Student: What is the target, and where does the antibody sit?

Tutor: It is an AlpA family transcriptional regulator from Pseudomonadaceae. The Fv sits against its C-terminal helix, its N-terminal stretch and neighbouring loops and strands. All structures and binding effects here are predicted by a model, not measured in a laboratory.

Student: The target sequence is: MAAHTNPVQLPRRFIKLAQVKEYTSLSTSEIYRRIAAGTFPKQVKLGPKSSCFVESEVLAWCEQMAAQREVA

The starting Fv is: VH: QVQLVESGGGVVQPGRSLRLSCAASGFTFSKNIMHWIRQSPGKGLEWVAIIFRSEDLKYYADSVKGRFTISRDNSKNTLYLQMNSLRAEDTAVYYCAKYLQKPGNFQFFMDVWGQGTTVTVSS VL: DIQMTQSPSTLSTSVGDRVTITCRASQSVGDRLAWYQQKPGKAPKLLIYKASSLESGVPSRFSGSGSGTEFTLTISSLQPDDFATYYCQQSLMGITFGQGTKLEIK

This is the structural model for those sequences.
Amino acid sequence: MAAHTNPVQLPRRFIKLAQVKEYTSLSTSEIYRRIAAGTFPKQVKLGPKSSCFVESEVLAWCEQMAAQREVA
Amino acid sequence: QVQLVESGGGVVQPGRSLRLSCAASGFTFSKNIMHWIRQSPGKGLEWVAIIFRSEDLKYYADSVKGRFTISRDNSKNTLYLQMNSLRAEDTAVYYCAKYLQKPGNFQFFMDVWGQGTTVTVSS
Amino acid sequence: DIQMTQSPSTLSTSVGDRVTITCRASQSVGDRLAWYQQKPGKAPKLLIYKASSLESGVPSRFSGSGSGTEFTLTISSLQPDDFATYYCQQSLMGITFGQGTKLEIK
């Protein structure tokens, strides 16, 4: 029996804005407005002109939004 | 008051299995991310596993992948760790812990930990 | 993996002293760092998250500072209740803890 391995041990990936928009269905301007307000995970700078997002943090944000919509 | 209580630890021989339980109260368990962390003599704290609100989203440390399974029963407010093919290096105190859920926090920190349950794997 | 190295390993001090404990990450973690206190026979307790944010119920004599690769936990005036081991933890890439700093009160 072949095991199906998870390719990610706690998500260690950095993802780009396009992937963030796919996960969240937010527009670019909405993402940055929320970052400025402290209500969305902030970017990680990989270099002077290169930034990304921590995938696990974006997933945690998604979990928080889903939890807020459900009755406790 | 948020409370986490682990159980199911014991002394077992290598190659055997144990199932740990963590009973949760004082918060909405079904809406929270949960962890298992262990602490061994001399090695300190080591993260073991995480399970998101969605039971399908779970991750493991490389040292336990393929042998341990994290799961949850939201109707019983209980977190589980099934530990198979146990090894001497799995000897530790096992803690369950709750993700720090605060407005504006998306980083992975643990704000409430249980008291721990001891697993000893020895021949 | 990001390695977290704490210093010193053990620190002996007196009540009332200002105490500083250092945590160094092998690569930048931004502000994705927490500090925990653990007393013998007890679970860790969160003190500081996001490098410098004080967790609810934690005495104001505790503070955290730093970003990137070097972080400090400061106790401004050591109390007898502060005898414990302190751990830092990063969450940028996986979750890893420092090896701990044991604080002994003379």

I number sequentially along each chain, marking antibody residues HC (heavy) or LC (light) and leaving target residues bare. What does LC R32K do?

Tutor: Predicted affinity is essentially unchanged. Lysine keeps the salt bridge to E57 but drops arginine's hydrogen bond to the K42 backbone, which seems dispensable. Only improvements carry forward, so the start remains the current lead.

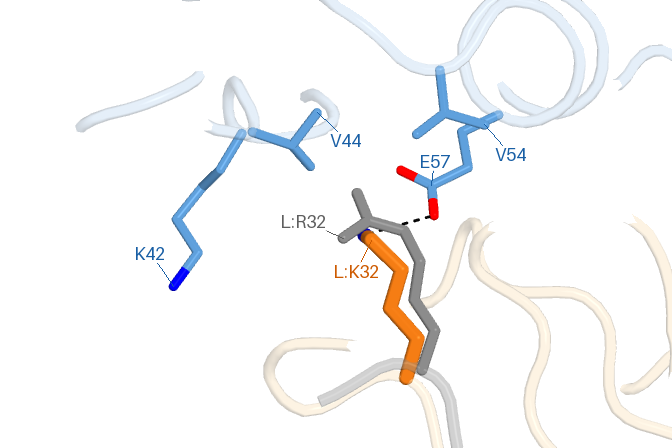
LC R32K near K42 and E57, with the old side chain gray, the new orange and target residues blue. In every panel, a dashed line is a polar contact in that particular model; the text follows the consensus of the predictions, so the two can differ.

Student: And HC F108E with LC L92H?

Tutor: They score level with the current lead. Glutamate keeps S56 but gives up the ring's contacts with E57 and A60, while histidine touches V44 as well as F14. Losses and gains may cancel.

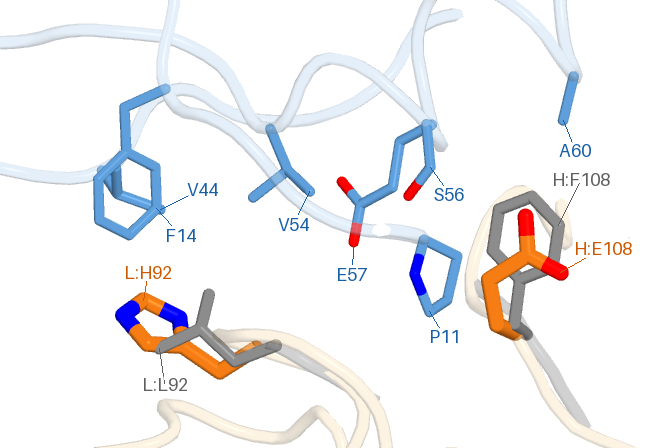
HC F108E and LC L92H near F14, V44, S56 and A60.

Student: What about HC R53Y with HC F106M?

Tutor: Predicted affinity is lower. Tyrosine forfeits the salt bridge to E70. Methionine still lies against T39, F40, P41 and W61, but misses Q64. Either loss could be responsible.

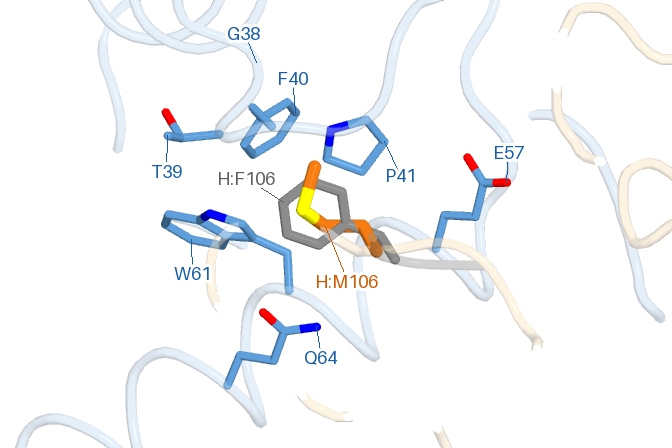
HC F106M near F40, P41, W61 and Q64.

Student: How do HC K31M and HC F106K fare?

Tutor: They score far below the current lead. The model cannot place the antibody reliably, so the new contacts are unknown. A charge beside nonpolar F40, P41 and W61 is plausibly costly, although HC K31, which touches A67, changes too.

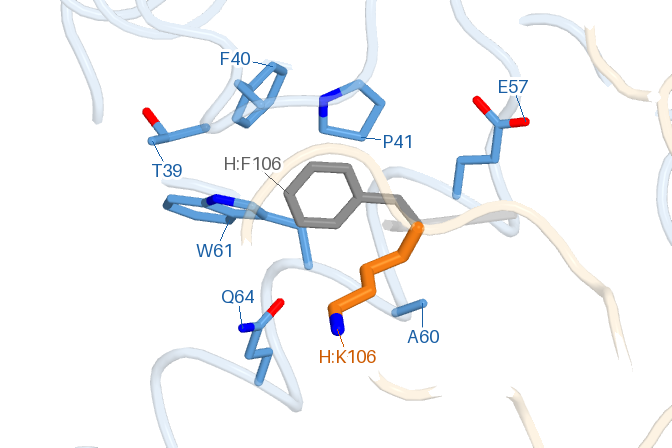
HC F106K near F40, P41 and W61.

Student: And HC K31L with HC F108Y?

Tutor: The modelled interface improves, making this the current lead. Leucine rests on E70 as well as A67. Tyrosine keeps a ring against S56 and A60, hydrogen-bonds to their backbones and trades E57 for L10. Both mutations may fit the helix more closely.

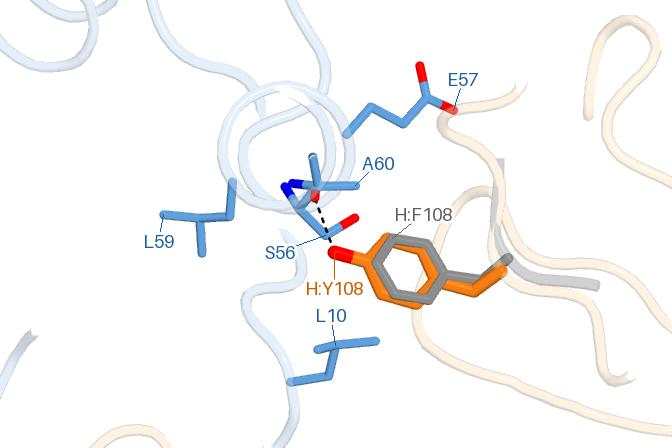
HC F108Y near L10, S56 and A60.

Student: What does LC M93L do?

Tutor: It makes little difference in silico and is set aside. Leucine adds R13 to methionine's contacts with R12 and F14, without evident benefit.

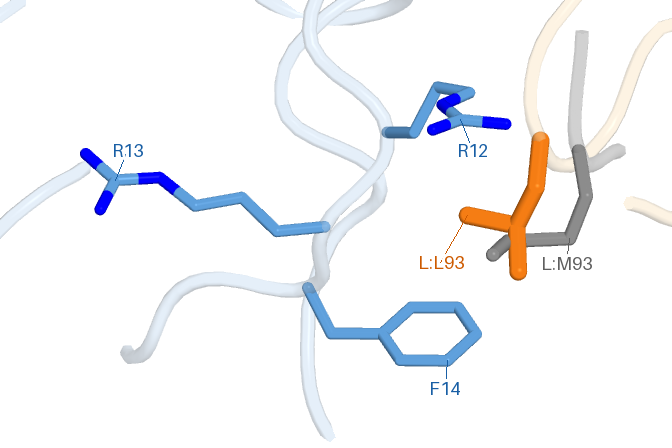
LC M93L near R12, R13 and F14.

Student: How about HC F52D with LC M93E?

Tutor: The pair underperforms in silico, and the antibody shifts. Aspartate loses the ring's packing against L10 and L59 and puts a negative charge near E63, probably repelling it. Glutamate forms a salt bridge with R13 but leaves R12 and F14.

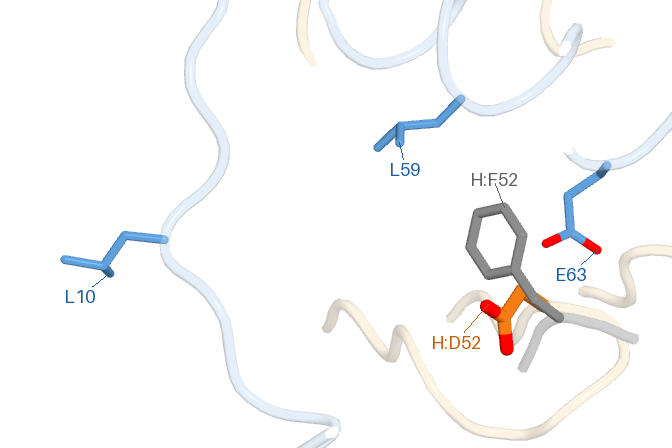
HC F52D near L10, L59 and E63.

Student: And HC D56W with HC N105L?

Tutor: Predicted affinity holds steady. Neither residue at HC 56 makes lasting contact, and HC 105 bonds to Q64 through its backbone, which leucine can also do.

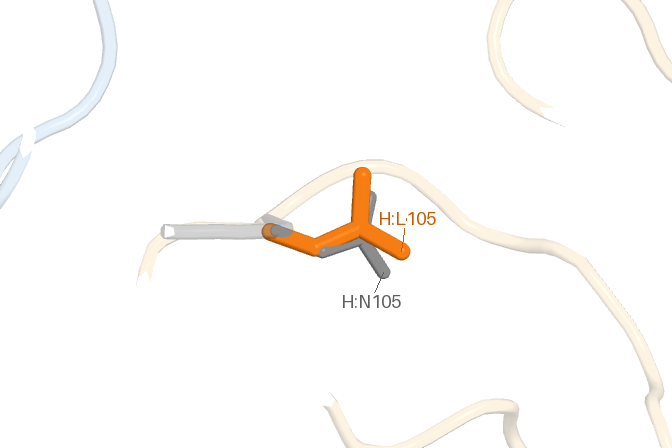
HC N105L, with no target residue close enough to draw.

Student: What comes of HC G104P with LC L92F?

Tutor: The modelled interface deteriorates. Proline, like glycine, only grazes G38, while phenylalanine keeps F14 and adds V44 and V54. These contacts don't explain the decline.

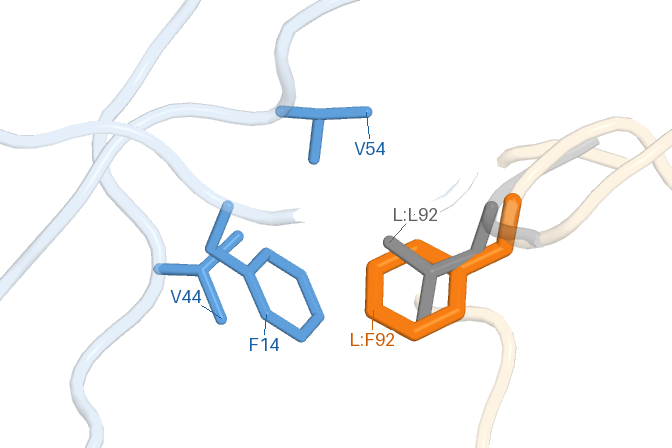
LC L92F near F14, V44 and V54.

Student: And the round with HC L31W and HC R53T?

Tutor: It scores below the current lead. Tryptophan keeps A67 and threonine hydrogen-bonds to E63, but both lose E70, and arginine's salt bridges to E63 and E70 vanish. This acidic patch appears to favor a long, positive side chain at HC 53.

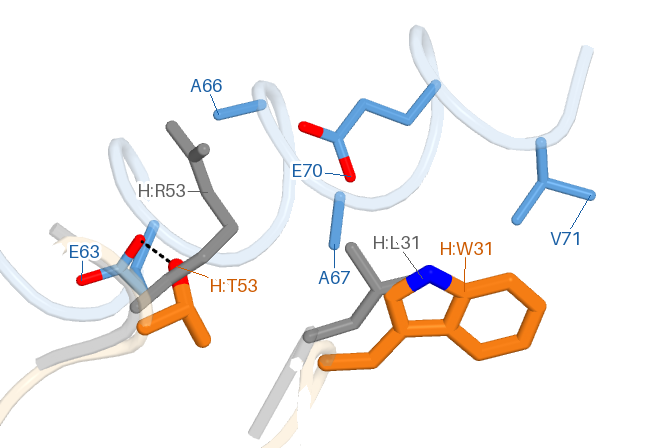
HC L31W and HC R53T near E63, A67 and E70.

Student: What about HC I33M alone?

Tutor: Predicted affinity is higher, and this becomes the current lead. Isoleucine touches only E63, whereas methionine spans A60 and E63. Its longer, flexible chain probably fits the helix better, despite some contacts lost elsewhere.

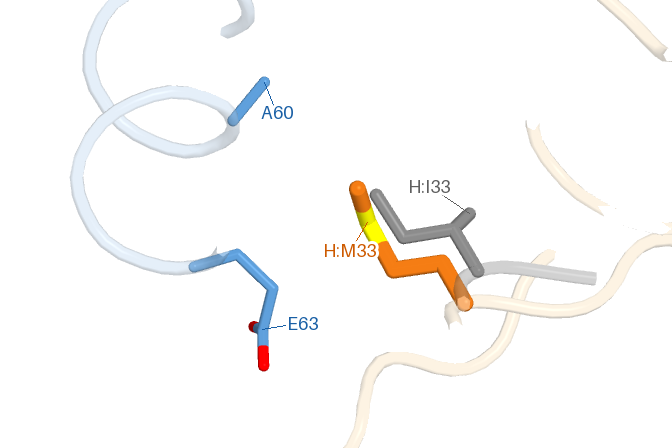
HC I33M near A60 and E63.

Student: How do LC G30Y and LC M93L do together?

Tutor: They outperform the current lead in silico, and both are kept. Where glycine has no stable contact, tyrosine lies against V44 and K45 and hydrogen-bonds to the K45 backbone. Leucine covers R12, R13 and F14, where methionine by now touches only R12. Leucine's earlier neutral result points toward tyrosine, but the background has since changed.

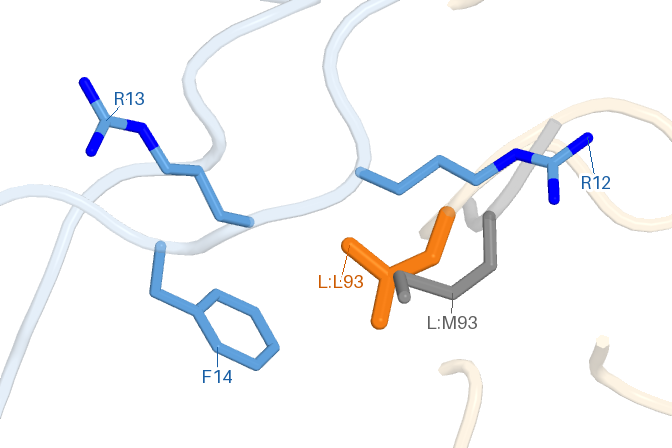
LC M93L beside R12, R13 and F14.

Student: And HC M33K with HC Y99M?

Tutor: Predicted affinity is lower. Lysine keeps A60 and swaps packing against E63 for a salt bridge, while HC 99 loses its faint contact with A60 and Q64. The bridge may not repay stripping water from lysine, or the tyrosine may be missed.

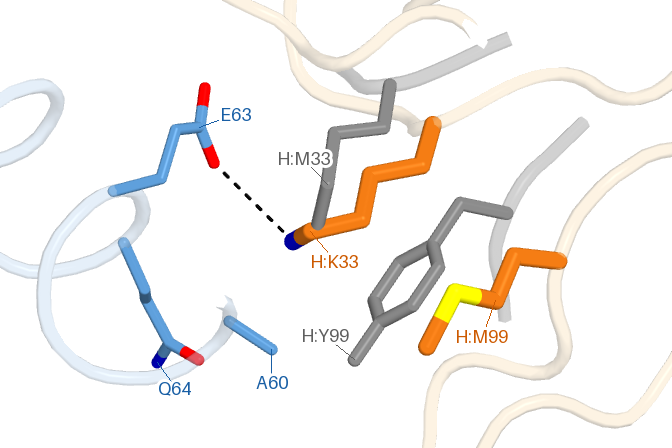
HC M33K and HC Y99M near A60, E63 and Q64.

Student: What happens with LC L92N and LC L93E?

Tutor: The modelled interface deteriorates sharply. Asparagine only brushes F14 and V54, and glutamate keeps R12 but loses R13 and F14. Replacing both leucines with polar residues likely deprives F14 of its nonpolar cover.

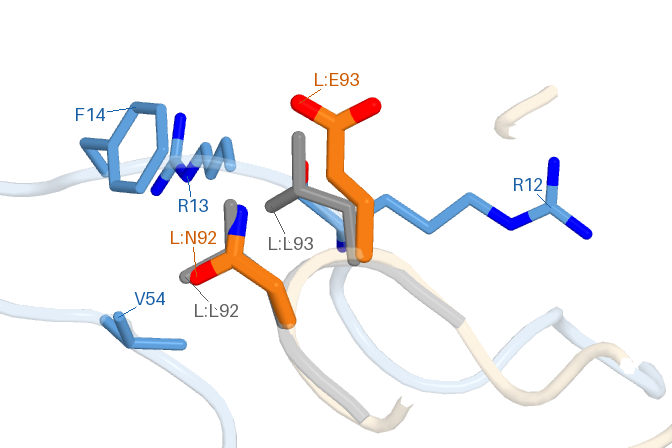
LC L92N and LC L93E near R12, R13, F14 and V54.

Student: And HC F52G?

Tutor: It roughly ties with the current lead, which stays. Glycine loses L59 and hardly reaches E63, though HC L57 now meets E63. The ring seems optional, so losing it is unlikely by itself to explain the aspartate round.

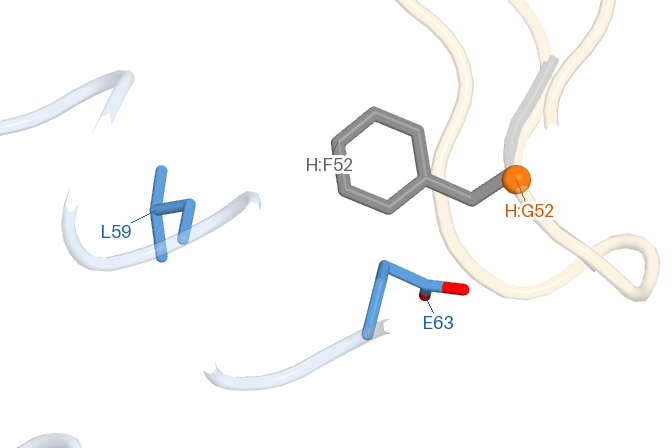
HC F52G near L59 and E63.

Student: What about HC D56N with LC L92Y?

Tutor: This design underperforms in silico. HC 56 still has no steady contact. Tyrosine adds V54 to F14, but LC R32 loses its bond to K42 and LC L93 loses R13. As with phenylalanine, a large ring here may fit awkwardly.

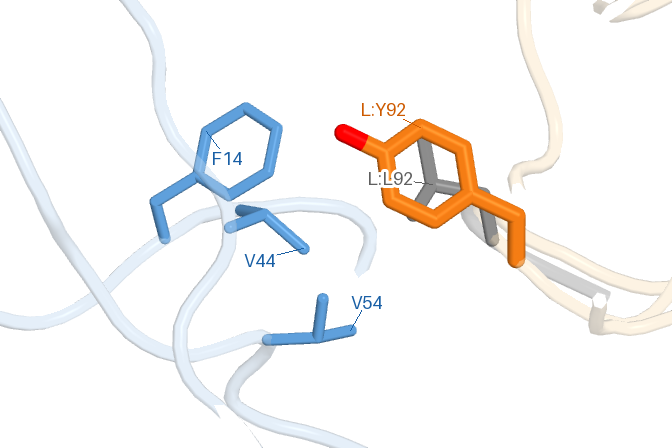
LC L92Y near F14, V44 and V54.

Student: And HC F52Y with HC F106Y?

Tutor: Predicted affinity barely moves, so neither is kept. Both rings retain their contacts, and HC Y106 adds A60 and a hydrogen bond to the T39 backbone. The hydroxyls appear merely tolerated.

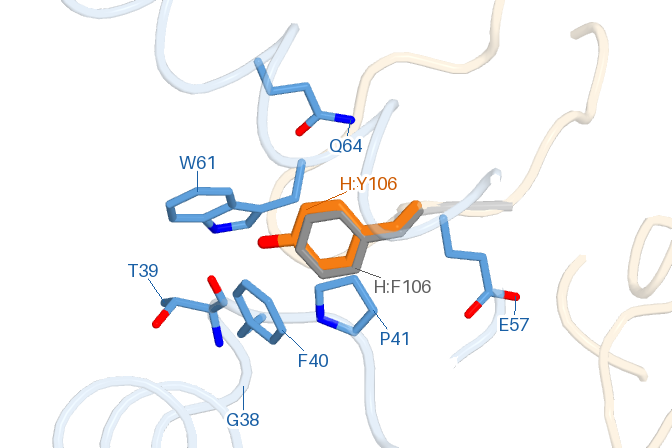
HC F106Y near T39, F40, P41 and W61.

Student: How do HC Y59L and LC L93W fare?

Tutor: They score below the current lead. At HC 59, leucine keeps V8 and L10 but loses Q9 and P11. Tryptophan keeps F14 but loses R12 and R13. Either could loosen the modelled hold on the N-terminal stretch.

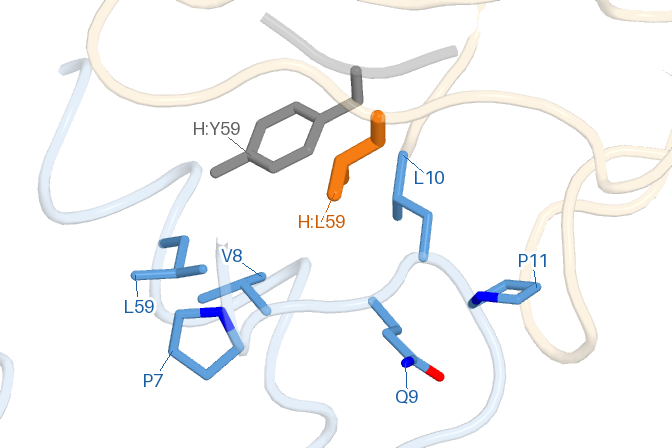
HC Y59L near V8, Q9, L10 and P11.

Student: Which design is best overall?

Tutor: The one carrying HC K31L, HC I33M, HC F108Y, LC G30Y and LC M93L. Its predicted affinity is far higher than the start's, and its interface is modelled with confidence.

Its sequence is: VH: QVQLVESGGGVVQPGRSLRLSCAASGFTFSLNMMHWIRQSPGKGLEWVAIIFRSEDLKYYADSVKGRFTISRDNSKNTLYLQMNSLRAEDTAVYYCAKYLQKPGNFQYFMDVWGQGTTVTVSS VL: DIQMTQSPSTLSTSVGDRVTITCRASQSVYDRLAWYQQKPGKAPKLLIYKASSLESGVPSRFSGSGSGTEFTLTISSLQPDDFATYYCQQSLLGITFGQGTKLEIK

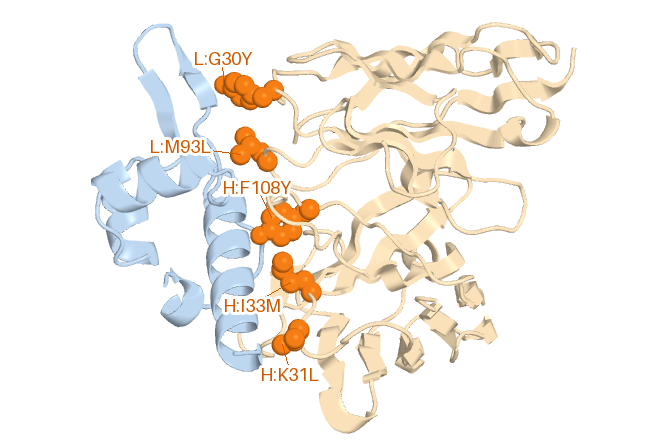
The whole final complex, with the target pale blue, the binder pale orange and side chains that differ from the start as orange spheres.

Student: So what does this target want from a binder?

Tutor: Along the helix, the predictions favor nonpolar HC L31 and HC M33, positive HC R53 by E63 and E70, and HC Y108, which both packs and hydrogen-bonds. They favor an aromatic ring at HC 106 against F40, P41 and W61, and LC Y30 on V44 and K45. For the N-terminal stretch they prefer HC Y59, with leucines at LC 92 and LC 93 over F14. HC 52 and HC 105 tolerate some change.

They disfavor designs with lysine at HC 106 or HC 33, aspartate at HC 52, large rings at LC 92 or LC 93, or polar residues at both. Those warnings all come from paired mutations, so individual blame remains an inference.